# Fitting a minibinder to a DUF305 protein

The target is a DUF305 domain-containing protein from Micrococcales, possibly a single domain of it. The site is a mostly helical surface bordered by loops, and the binder is a helical miniprotein of 78 residues.

Target sequence: MQTARFEVDFLQDMIDHHTMAVMMAETCVAKATHTELRDMCESIIESQSAQVDLMQGWLDEWYGISYEPQMSRGDMRAMHRLESLYGAEYEIAFMRSMVRHHWAALREARVCLDRAEHPDLLALCENIRTEQAREIAQLQTWLEQWYDRPGGRPAHTA

Starting binder: MSLEEFRSLSDDEQEDVIFDYFEAIWDAIIDNSDLSEDEKEKKLDKGLFELAEKMKEYGLSDEEVYEIARDLYRFFFR

The predicted pose of the binder on its target:
């Protein structure tokens, strides 16, 4: 029972989380100026959309739950900000937002690896952990290389 | 921002200010390469707790503080 409740809560939260990442990455494909960043965003859309489909399928198969993604007020706020920005300001805001978003997924994936029991879910959580950690490192590298922002830290201008 | 300026804001504007404030704390902690992942997690949890206490000092009710802290937790930690 505790495991079932954990897996249901995790799947619903991660479906929402991945859907937000896909929506952010769609703005990136349209607006990013660096080809490398656009390519990463296309990869995120493809892989995380597929993972949403898997997780929705598991909720239905394992628990009889039909779940559609939910968007929080914070998600809508973040999307409005990204939609209003262009050029360097857009890329900096996007990369910082995606680093934050991925970090939360890494935290949840670690909890999943400790508490989930379905082998397919454990395999997904390991993939999330390794793939999104690599993407965080890449985004932080680009923030430094392109915009001179060490570790992705915002520059404070008075 | 002054307490008086904060209290004059609408509920949505107050939440935006609080989100922006926590976002800056989040970025500073996550960007700090001297911290381990465990240290980052602990500092972020503590930062959320301290922000909740600051919201009370700014006059938000216990219910308002709970709702905003829950929304921050869902957005930043999940």
């Amino acid at each position: 029972m505790q495991t079932a409740r954990f897996e249901v809560d995790f799947l619903q939260d991660m479906i929402d989380h991945h859907t937000m990442a896909v929506m952010m990455a769609e703005t990136c494909v349209a607006k990013a100026t660096h080809t490398e960043l656009r390519d990463m965003c296309e990869s995120i859309i493809e892989s995380q959309s597929a993972q949403v489909d898997l997780m929705q399928g598991w909720l239905d198969e394992w628990y009889g739950i039909s779940y559609e993604p939910q968007m929080s007020r914070g998600d809508m706020r973040a999307m409005h900000r990204l939609e209003s920005l262009y050029g360097a300001e857009y890329e900096i805001a996007f990369m910082r937002s995606m680093v934050r978003h991925h970090w939360a997924a890494l935290r949840e994936a670690r909890v999943c690896l400790d508490r989930a029991e379905h082998p397919d879910l454990l395999a997904l959580c390991e993939n999330i952990r390794t793939e999104q950690a690599r993407e965080i490192a890449q985004l932080q590298t680009w923030l430094e290389q392109w915009y001179d922002r060490p570790g992705g830290r915002p520059a404070h201008t008075a | 921002m002054s307490l008086e300026e904060f209290r004059s804001l609408s509920d949505d504007e107050q939440e935006d200010v609080i989100f922006d404030y926590f976002e800056a704390i989040w970025d500073a902690i996550i960007d700090n390469s001297d911290l381990s992942e465990d240290e980052k997690e602990k500092k972020l949890d503590k930062g959320l707790f301290e922000l909740a206490e600051k919201m009370k000092e700014y006059g938000l009710s216990d219910e308002e503080v709970y709702e905003i802290a829950r929304d921050l937790y869902r957005f930043f930690f999940r």

All structures and outcomes here are computed, and none has been confirmed by experiment. Each trial edits the current lead, the best binder so far, and its edits carry forward only if they improve predicted binding.

## The interface margins and helix 3

Problem 1. Consider Glu67Asp, which shortens a helix 4 side chain that has no lasting target contact. Does it raise, lower, or preserve predicted binding?

Solution. It roughly preserves it, and the starting design remains the current lead. Asp67 keeps the negative charge and likewise finds no regular partner.

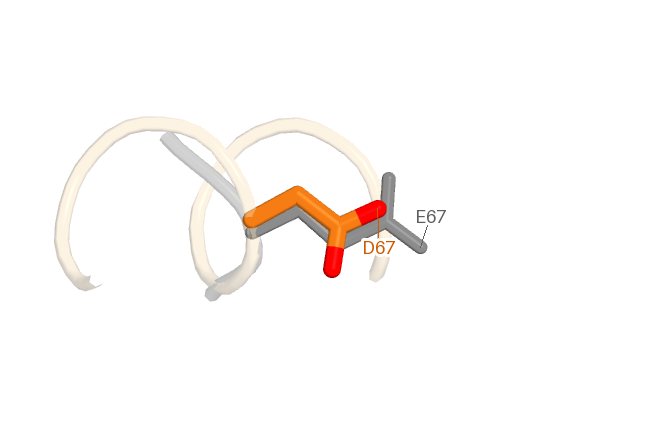
Glu67Asp, with the old side chain gray and the new one orange; target residues, blue in close-ups, are too distant to appear here. Only one of the repeated predictions is pictured each time, with dashes for its possible hydrogen bonds; some don't hold up in repeat predictions, and the text doesn't count them.

Problem 2. Binder Lys40, on helix 3, does not consistently touch the target. Would Lys40Arg tighten or loosen the modelled grip?

Solution. Loosen it greatly, so Lys40 stays. The binder can no longer be placed on the target with confidence, leaving no reliable contacts to explain why so conservative an edit costs so much.

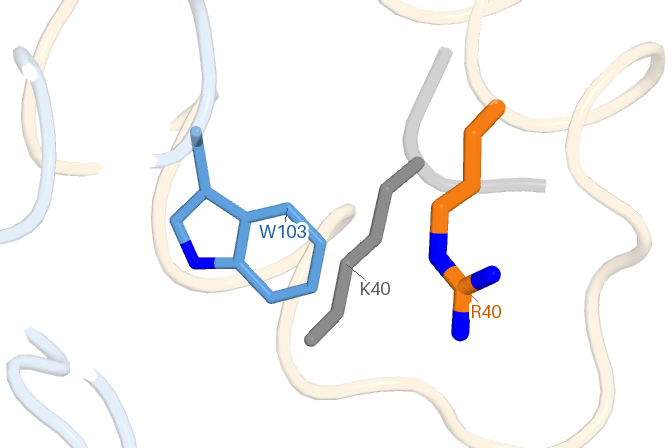
Lys40Arg beside target Trp103.

Problem 3. Binder Asn32 sits in a loop without a settled target partner. Does the Asn32Arg variant show enhanced predicted affinity over the current lead?

Solution. No, it is comparable, and the edit is dropped. Arg32 only grazes target Ala155, probably too lightly to matter.

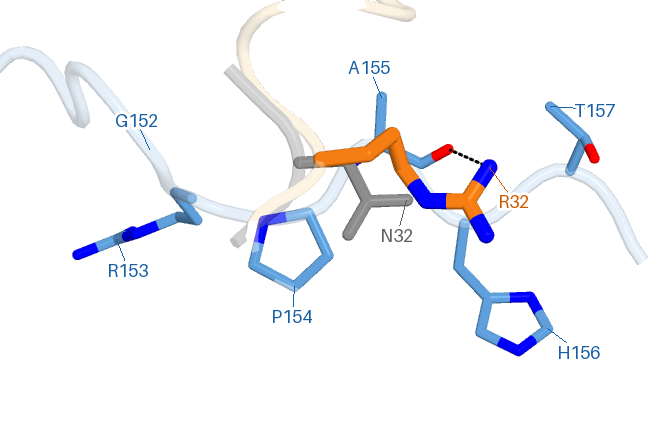
Asn32Arg with the target stretch from Gly152 to Thr157.

Problem 4. Binder Glu37, on helix 3, hydrogen-bonds to target Trp103. Does the Glu37Phe variant represent an improvement in predicted binding?

Solution. Yes, an improvement, and it becomes the current lead. Phe37 rests against target Trp103, Leu106, Arg107 and Arg110, while the salt bridge to Arg110 passes from binder Glu41 to Asp38. The tryptophan, the leucine and the arginines' hydrocarbon stems probably form a patch better suited to a nonpolar ring than to a carboxylate.

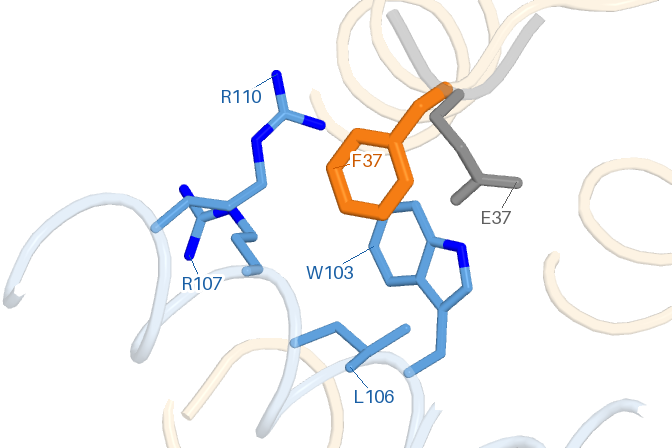
Glu37Phe among target Trp103, Leu106, Arg107 and Arg110.

## The ends of helix 2 and the binder's C-terminal region

Problem 5. Binder Asp31, on helix 2, lies against target Gly152 and Arg153 and hydrogen-bonds to the latter's backbone. Binder Tyr73, on helix 4, hydrogen-bonds to target Arg107. Could Asp31Leu with Tyr73Trp cost the binder some of its grip?

Solution. Yes, the predicted grip loosens sharply, and both edits are discarded. Leu31 meets target Val99, Gly152 and Arg153, while Trp73 only brushes Arg107. Losing the hydrogen bonds may outweigh the new packing, though neither edit can be blamed alone.

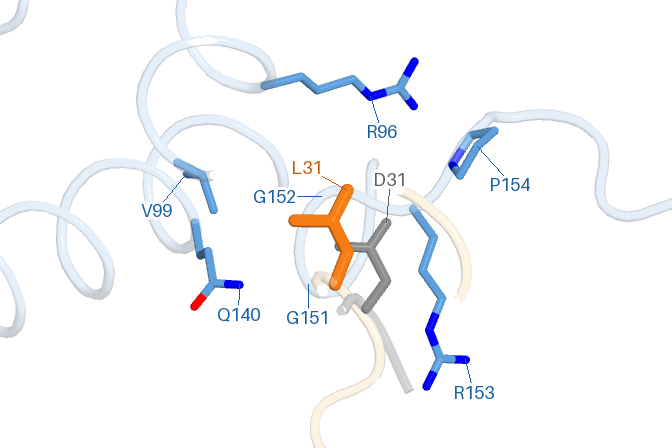
Asp31Leu near target Arg96, Val99, Gly152 and Arg153.

Problem 6. Binder Asp12, on helix 2, forms a salt bridge with target Arg73, as the binder's terminal Arg78 does with target Asp13. Consider Asp12Glu with Arg78Gln. Does the pair raise, lower, or preserve computed binding?

Solution. It more or less preserves it, and is not kept. Glu12 has no regular partner, and Gln78 only skims target Asp13, His17, Ala104 and Glu108. Both salt bridges disappear, suggesting that they contribute little.

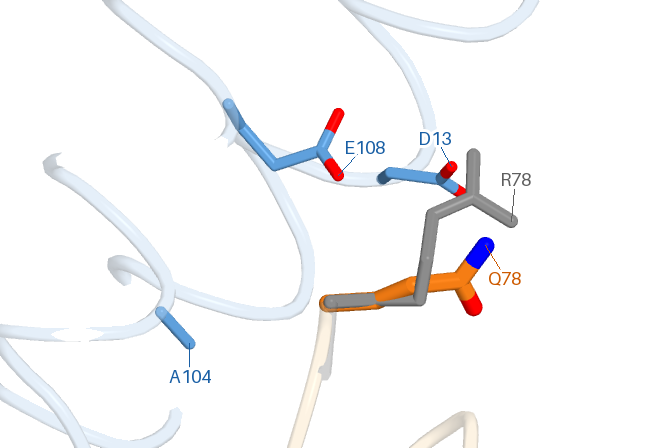
Arg78Gln with target Asp13, Ala104 and Glu108.

Problem 7. On helix 4, binder Phe76 leans on target Arg100, and binder Phe77 meets target Arg107 through packing and a backbone hydrogen bond. Would Phe76Val with Phe77Arg tighten or loosen the predicted grip?

Solution. Neither, likely, so both phenylalanines stay. Val76 loses touch with the target, while the binder's new Arg77 pairs with target Asp13. The binder shifts, and added helix 2 packing against target Arg100 and Ala104 may offset the contacts lost along helix 4.

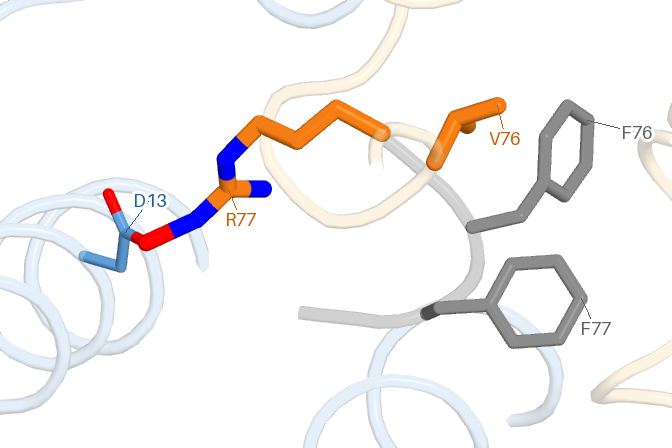
Phe76Val and Phe77Arg with target Asp13, the old binder superimposed on the new pose.

Problem 8. Also on helix 4, binder Arg74 has no lasting target contact, while binder Phe75 covers target Gly74, Asp75 and Ala78. Does the variant with Arg74Lys and Phe75His show enhanced predicted affinity over the current lead?

Solution. Yes, enhanced, and both edits carry forward. Lys74 grazes target Ser72. His75 still lies against target Gly74 and hydrogen-bonds to both the backbone and side chain of target Asp75. A polar ring plausibly suits this acidic spot better, but the edits come together and other contacts rearrange, so the credit is uncertain.

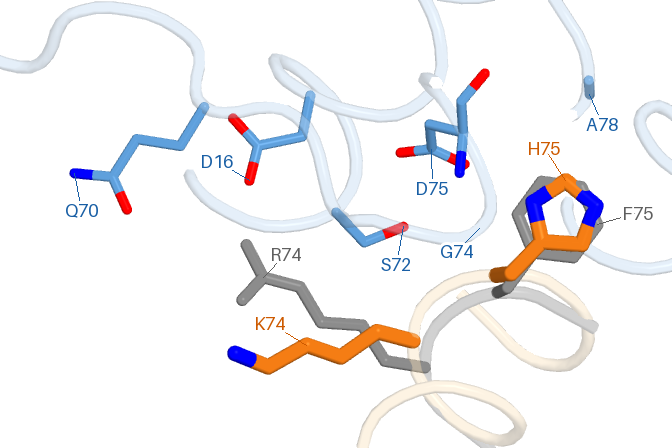
Arg74Lys and Phe75His near target Ser72, Gly74, Asp75 and Ala78.

## Along the target's arginines

Problem 9. Binder Asp27, on helix 2, forms a salt bridge with target Arg100. Does the Asp27Leu variant represent an improvement in modelled binding?

Solution. No, a large regression, so Asp27 stays. Leu27 rests on target Arg96 instead. Leucine is close to aspartate in shape but uncharged, which points to the lost salt bridge as the likely cause.

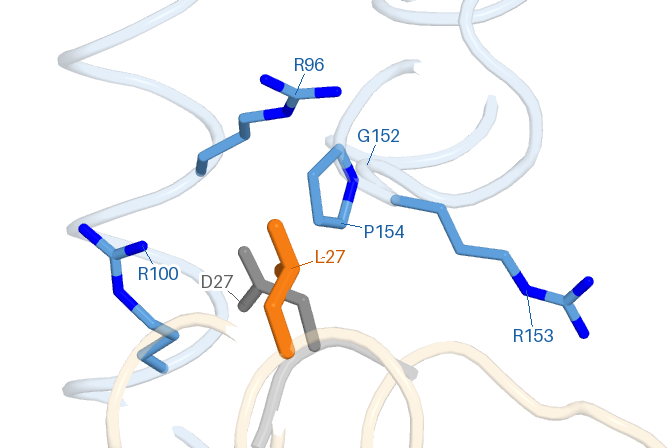
Asp27Leu with target Arg96, Arg100 and Gly152 to Pro154.

Problem 10. Binder Glu15, on helix 2, makes salt bridges with target Arg73 and Arg77. Could Glu15Asp cost the binder some of its grip?

Solution. No, the expected grip stays about as before, and the current lead is unchanged. The shorter Asp15 scarcely reaches either arginine. Other acids nearby may make these bridges dispensable.

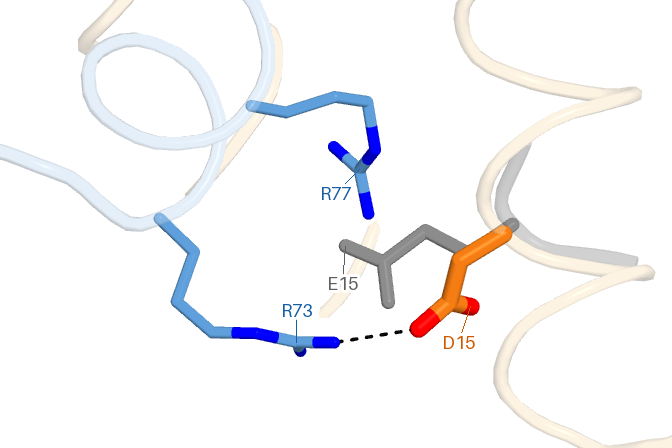
Glu15Asp beside target Arg73 and Arg77.

Problem 11. On helix 4, binder Glu67 still lacks a partner, while binder Asp71 touches target Arg73 and hydrogen-bonds to the target backbone at Arg73 and Gly74. Consider Glu67Asp with Asp71Glu. Does the pair raise, lower, or preserve predicted binding?

Solution. It raises it, and both edits join the current lead. Each new acid forms a salt bridge with target Arg73, and Glu71 retains the packing and backbone hydrogen bond there. Glu67Asp alone makes little difference in the first trial, so the longer Glu71 may help hold the arginine where both acids reach it. Asp71Glu is never tested alone, however.

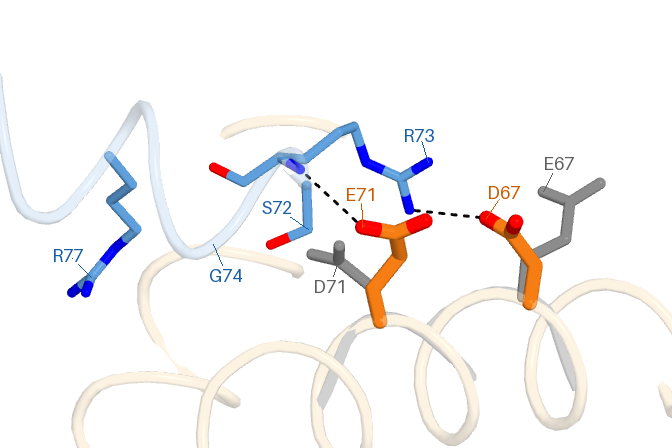
Glu67Asp and Asp71Glu with target Ser72, Arg73, Gly74 and Arg77.

Problem 12. Binder Asp45, on helix 3, makes only glancing contact with target Arg107. Would Asp45Phe tighten or loosen the computed grip?

Solution. Probably neither, and Asp45 remains. Phe45 settles against target Arg107, perhaps trading charge attraction for packing of similar value.

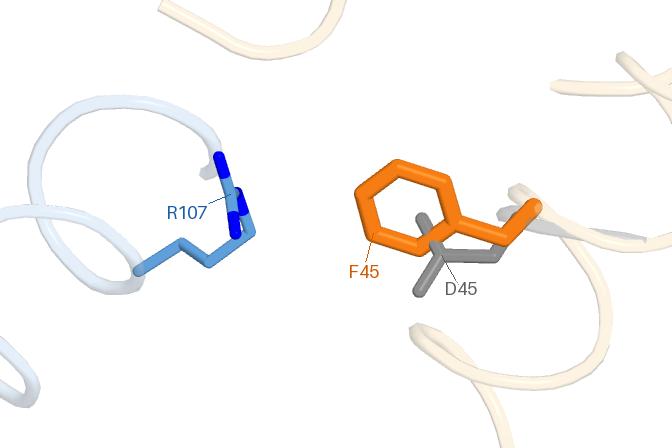
Asp45Phe next to target Arg107.

## Around target Arg100 and Trp103

Problem 13. On helix 2, binder Asp27 lies against target Arg100 in a salt bridge, and binder Asp31 now pairs with target Arg96. Does the variant with Asp27Glu and Asp31Thr show enhanced predicted affinity over the current lead?

Solution. No, it is much diminished, and the pair is dropped. Glu27 rests on target Arg96, and Thr31 only skims target Gly151 to Pro154. Both salt bridges vanish, and binder Glu23 also loses hold of target Arg100. The placement of a charge may matter as much as its sign, although the edits' effects cannot be separated.

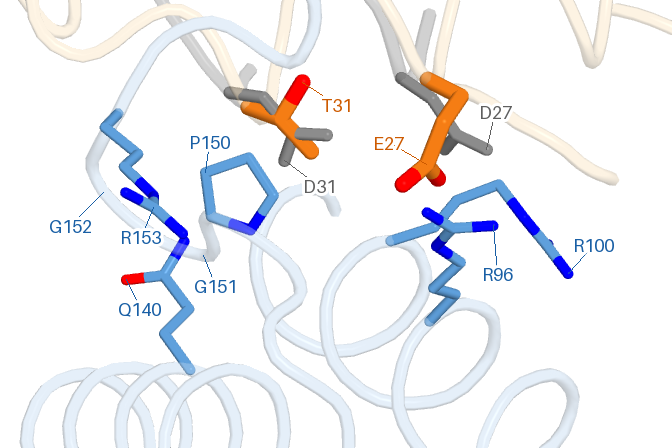
Asp27Glu and Asp31Thr near target Arg96, Arg100 and Pro150 to Arg153.

Problem 14. Binder Glu23, on helix 2, bridges target Arg81 and Arg100, while binder Asp31 pairs with target Arg96. Could Glu23Trp with Asp31Tyr cost the binder some of its grip?

Solution. Yes, the modelled grip loosens greatly, so both acids stay. Trp23 leans on target Arg100, and Tyr31 on target Val99 and Gly152 to Pro154. The binder shifts, and its Asp20 and Asp67 lose their bridges to target Arg77 and Arg73, respectively. Together, the rings apparently cannot make up for the lost charge pairing.

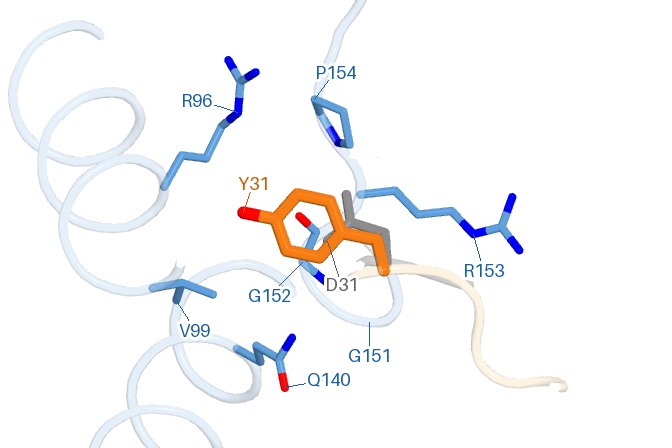
Asp31Tyr with target Arg96, Val99 and Gly151 to Pro154.

Problem 15. Binder Trp26, on helix 2, sits against target Arg100 and Trp103. Does the Trp26Met variant represent an improvement in predicted binding?

Solution. Yes, an improvement, and it becomes the current lead. Met26 keeps only the contact with target Arg100, so the contacts do not explain the gain. A slimmer, flexible side chain may simply fit more easily.

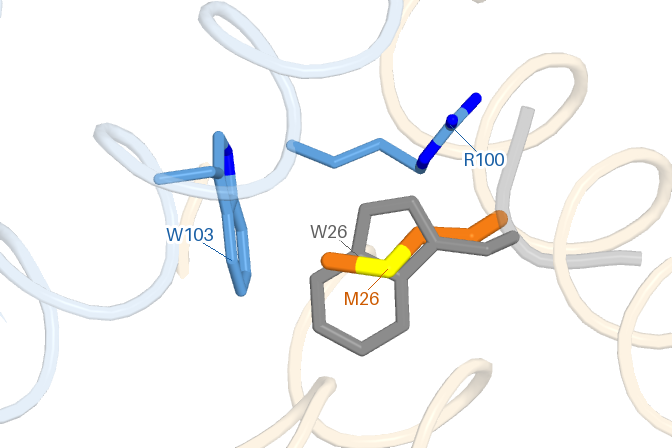
Trp26Met beside target Arg100 and Trp103.

Problem 16. Binder Leu44, on helix 3, touches target Trp103, while binder Glu71, on helix 4, holds target Arg73. Consider Leu44Tyr with Glu71Arg. Does the pair raise, lower, or preserve predicted binding?

Solution. It lowers it steeply, and neither edit is kept. Tyr44 still meets target Trp103, but Arg71 has no stable partner, and binder Asp67 loses its bridge to target Arg73. Repulsion between the arginines is a plausible cause, though the bulkier tyrosine may contribute.

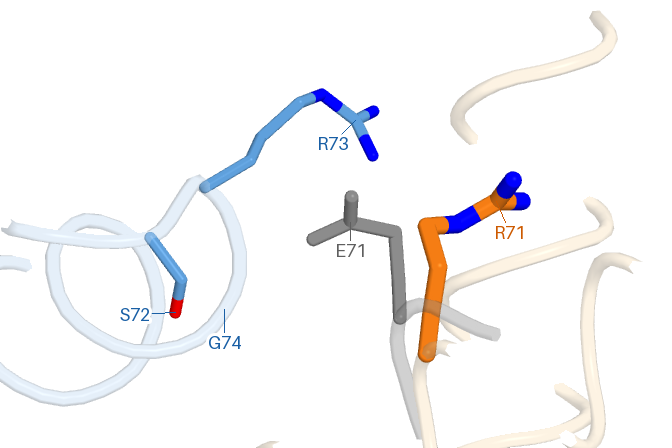
Glu71Arg with target Ser72, Arg73 and Gly74.

## The whole interface

The best design comes from trial 15 and carries Trp26Met, Glu37Phe, Glu67Asp, Asp71Glu, Arg74Lys and Phe75His. Its predicted binding is far better than the starting design's, and its interface is modelled with confidence.

Final binder: MSLEEFRSLSDDEQEDVIFDYFEAIMDAIIDNSDLSFDEKEKKLDKGLFELAEKMKEYGLSDEEVYDIARELYKHFFR

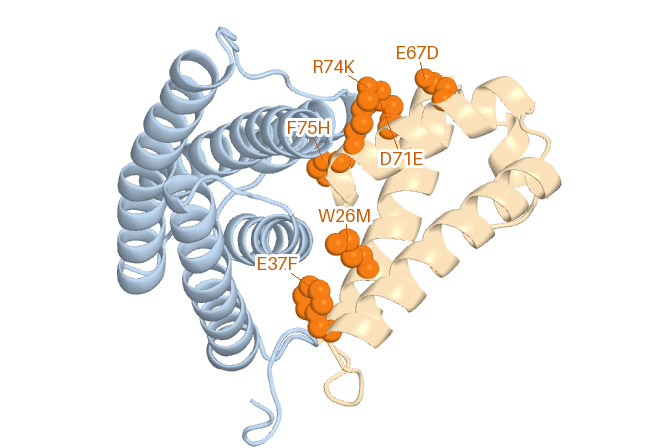
The final complex, with the target pale blue, the binder pale orange and side chains that differ from the start as orange spheres.

The predictions favor well-placed acids facing the target's arginines. Binder Glu23 and Asp27 converge on target Arg100, binder Asp16, Asp20 and Glu23 cover target Arg77 and Arg81, and binder Asp67 and Glu71 share target Arg73.

Around target Trp103, they favor nonpolar packing, with an aromatic ring at binder position 37 alongside Ile30 and Leu44. They also prefer methionine to tryptophan at binder position 26, and support a hydrogen-bonding His75 opposite target Asp75, tested only together with Lys74.

The predictions argue against leucine at binder position 27 and arginine at 40. On the evidence of paired edits only, they also discourage replacing binder Glu23 or Asp31, lengthening Asp27, or reversing the charge at 71. The salt bridges of binder Asp12, Glu15 and Arg78 appear more forgiving, so the charge pairs most worth protecting are likely those from the middle of helix 2 to target Arg100 and from helix 4 to target Arg73.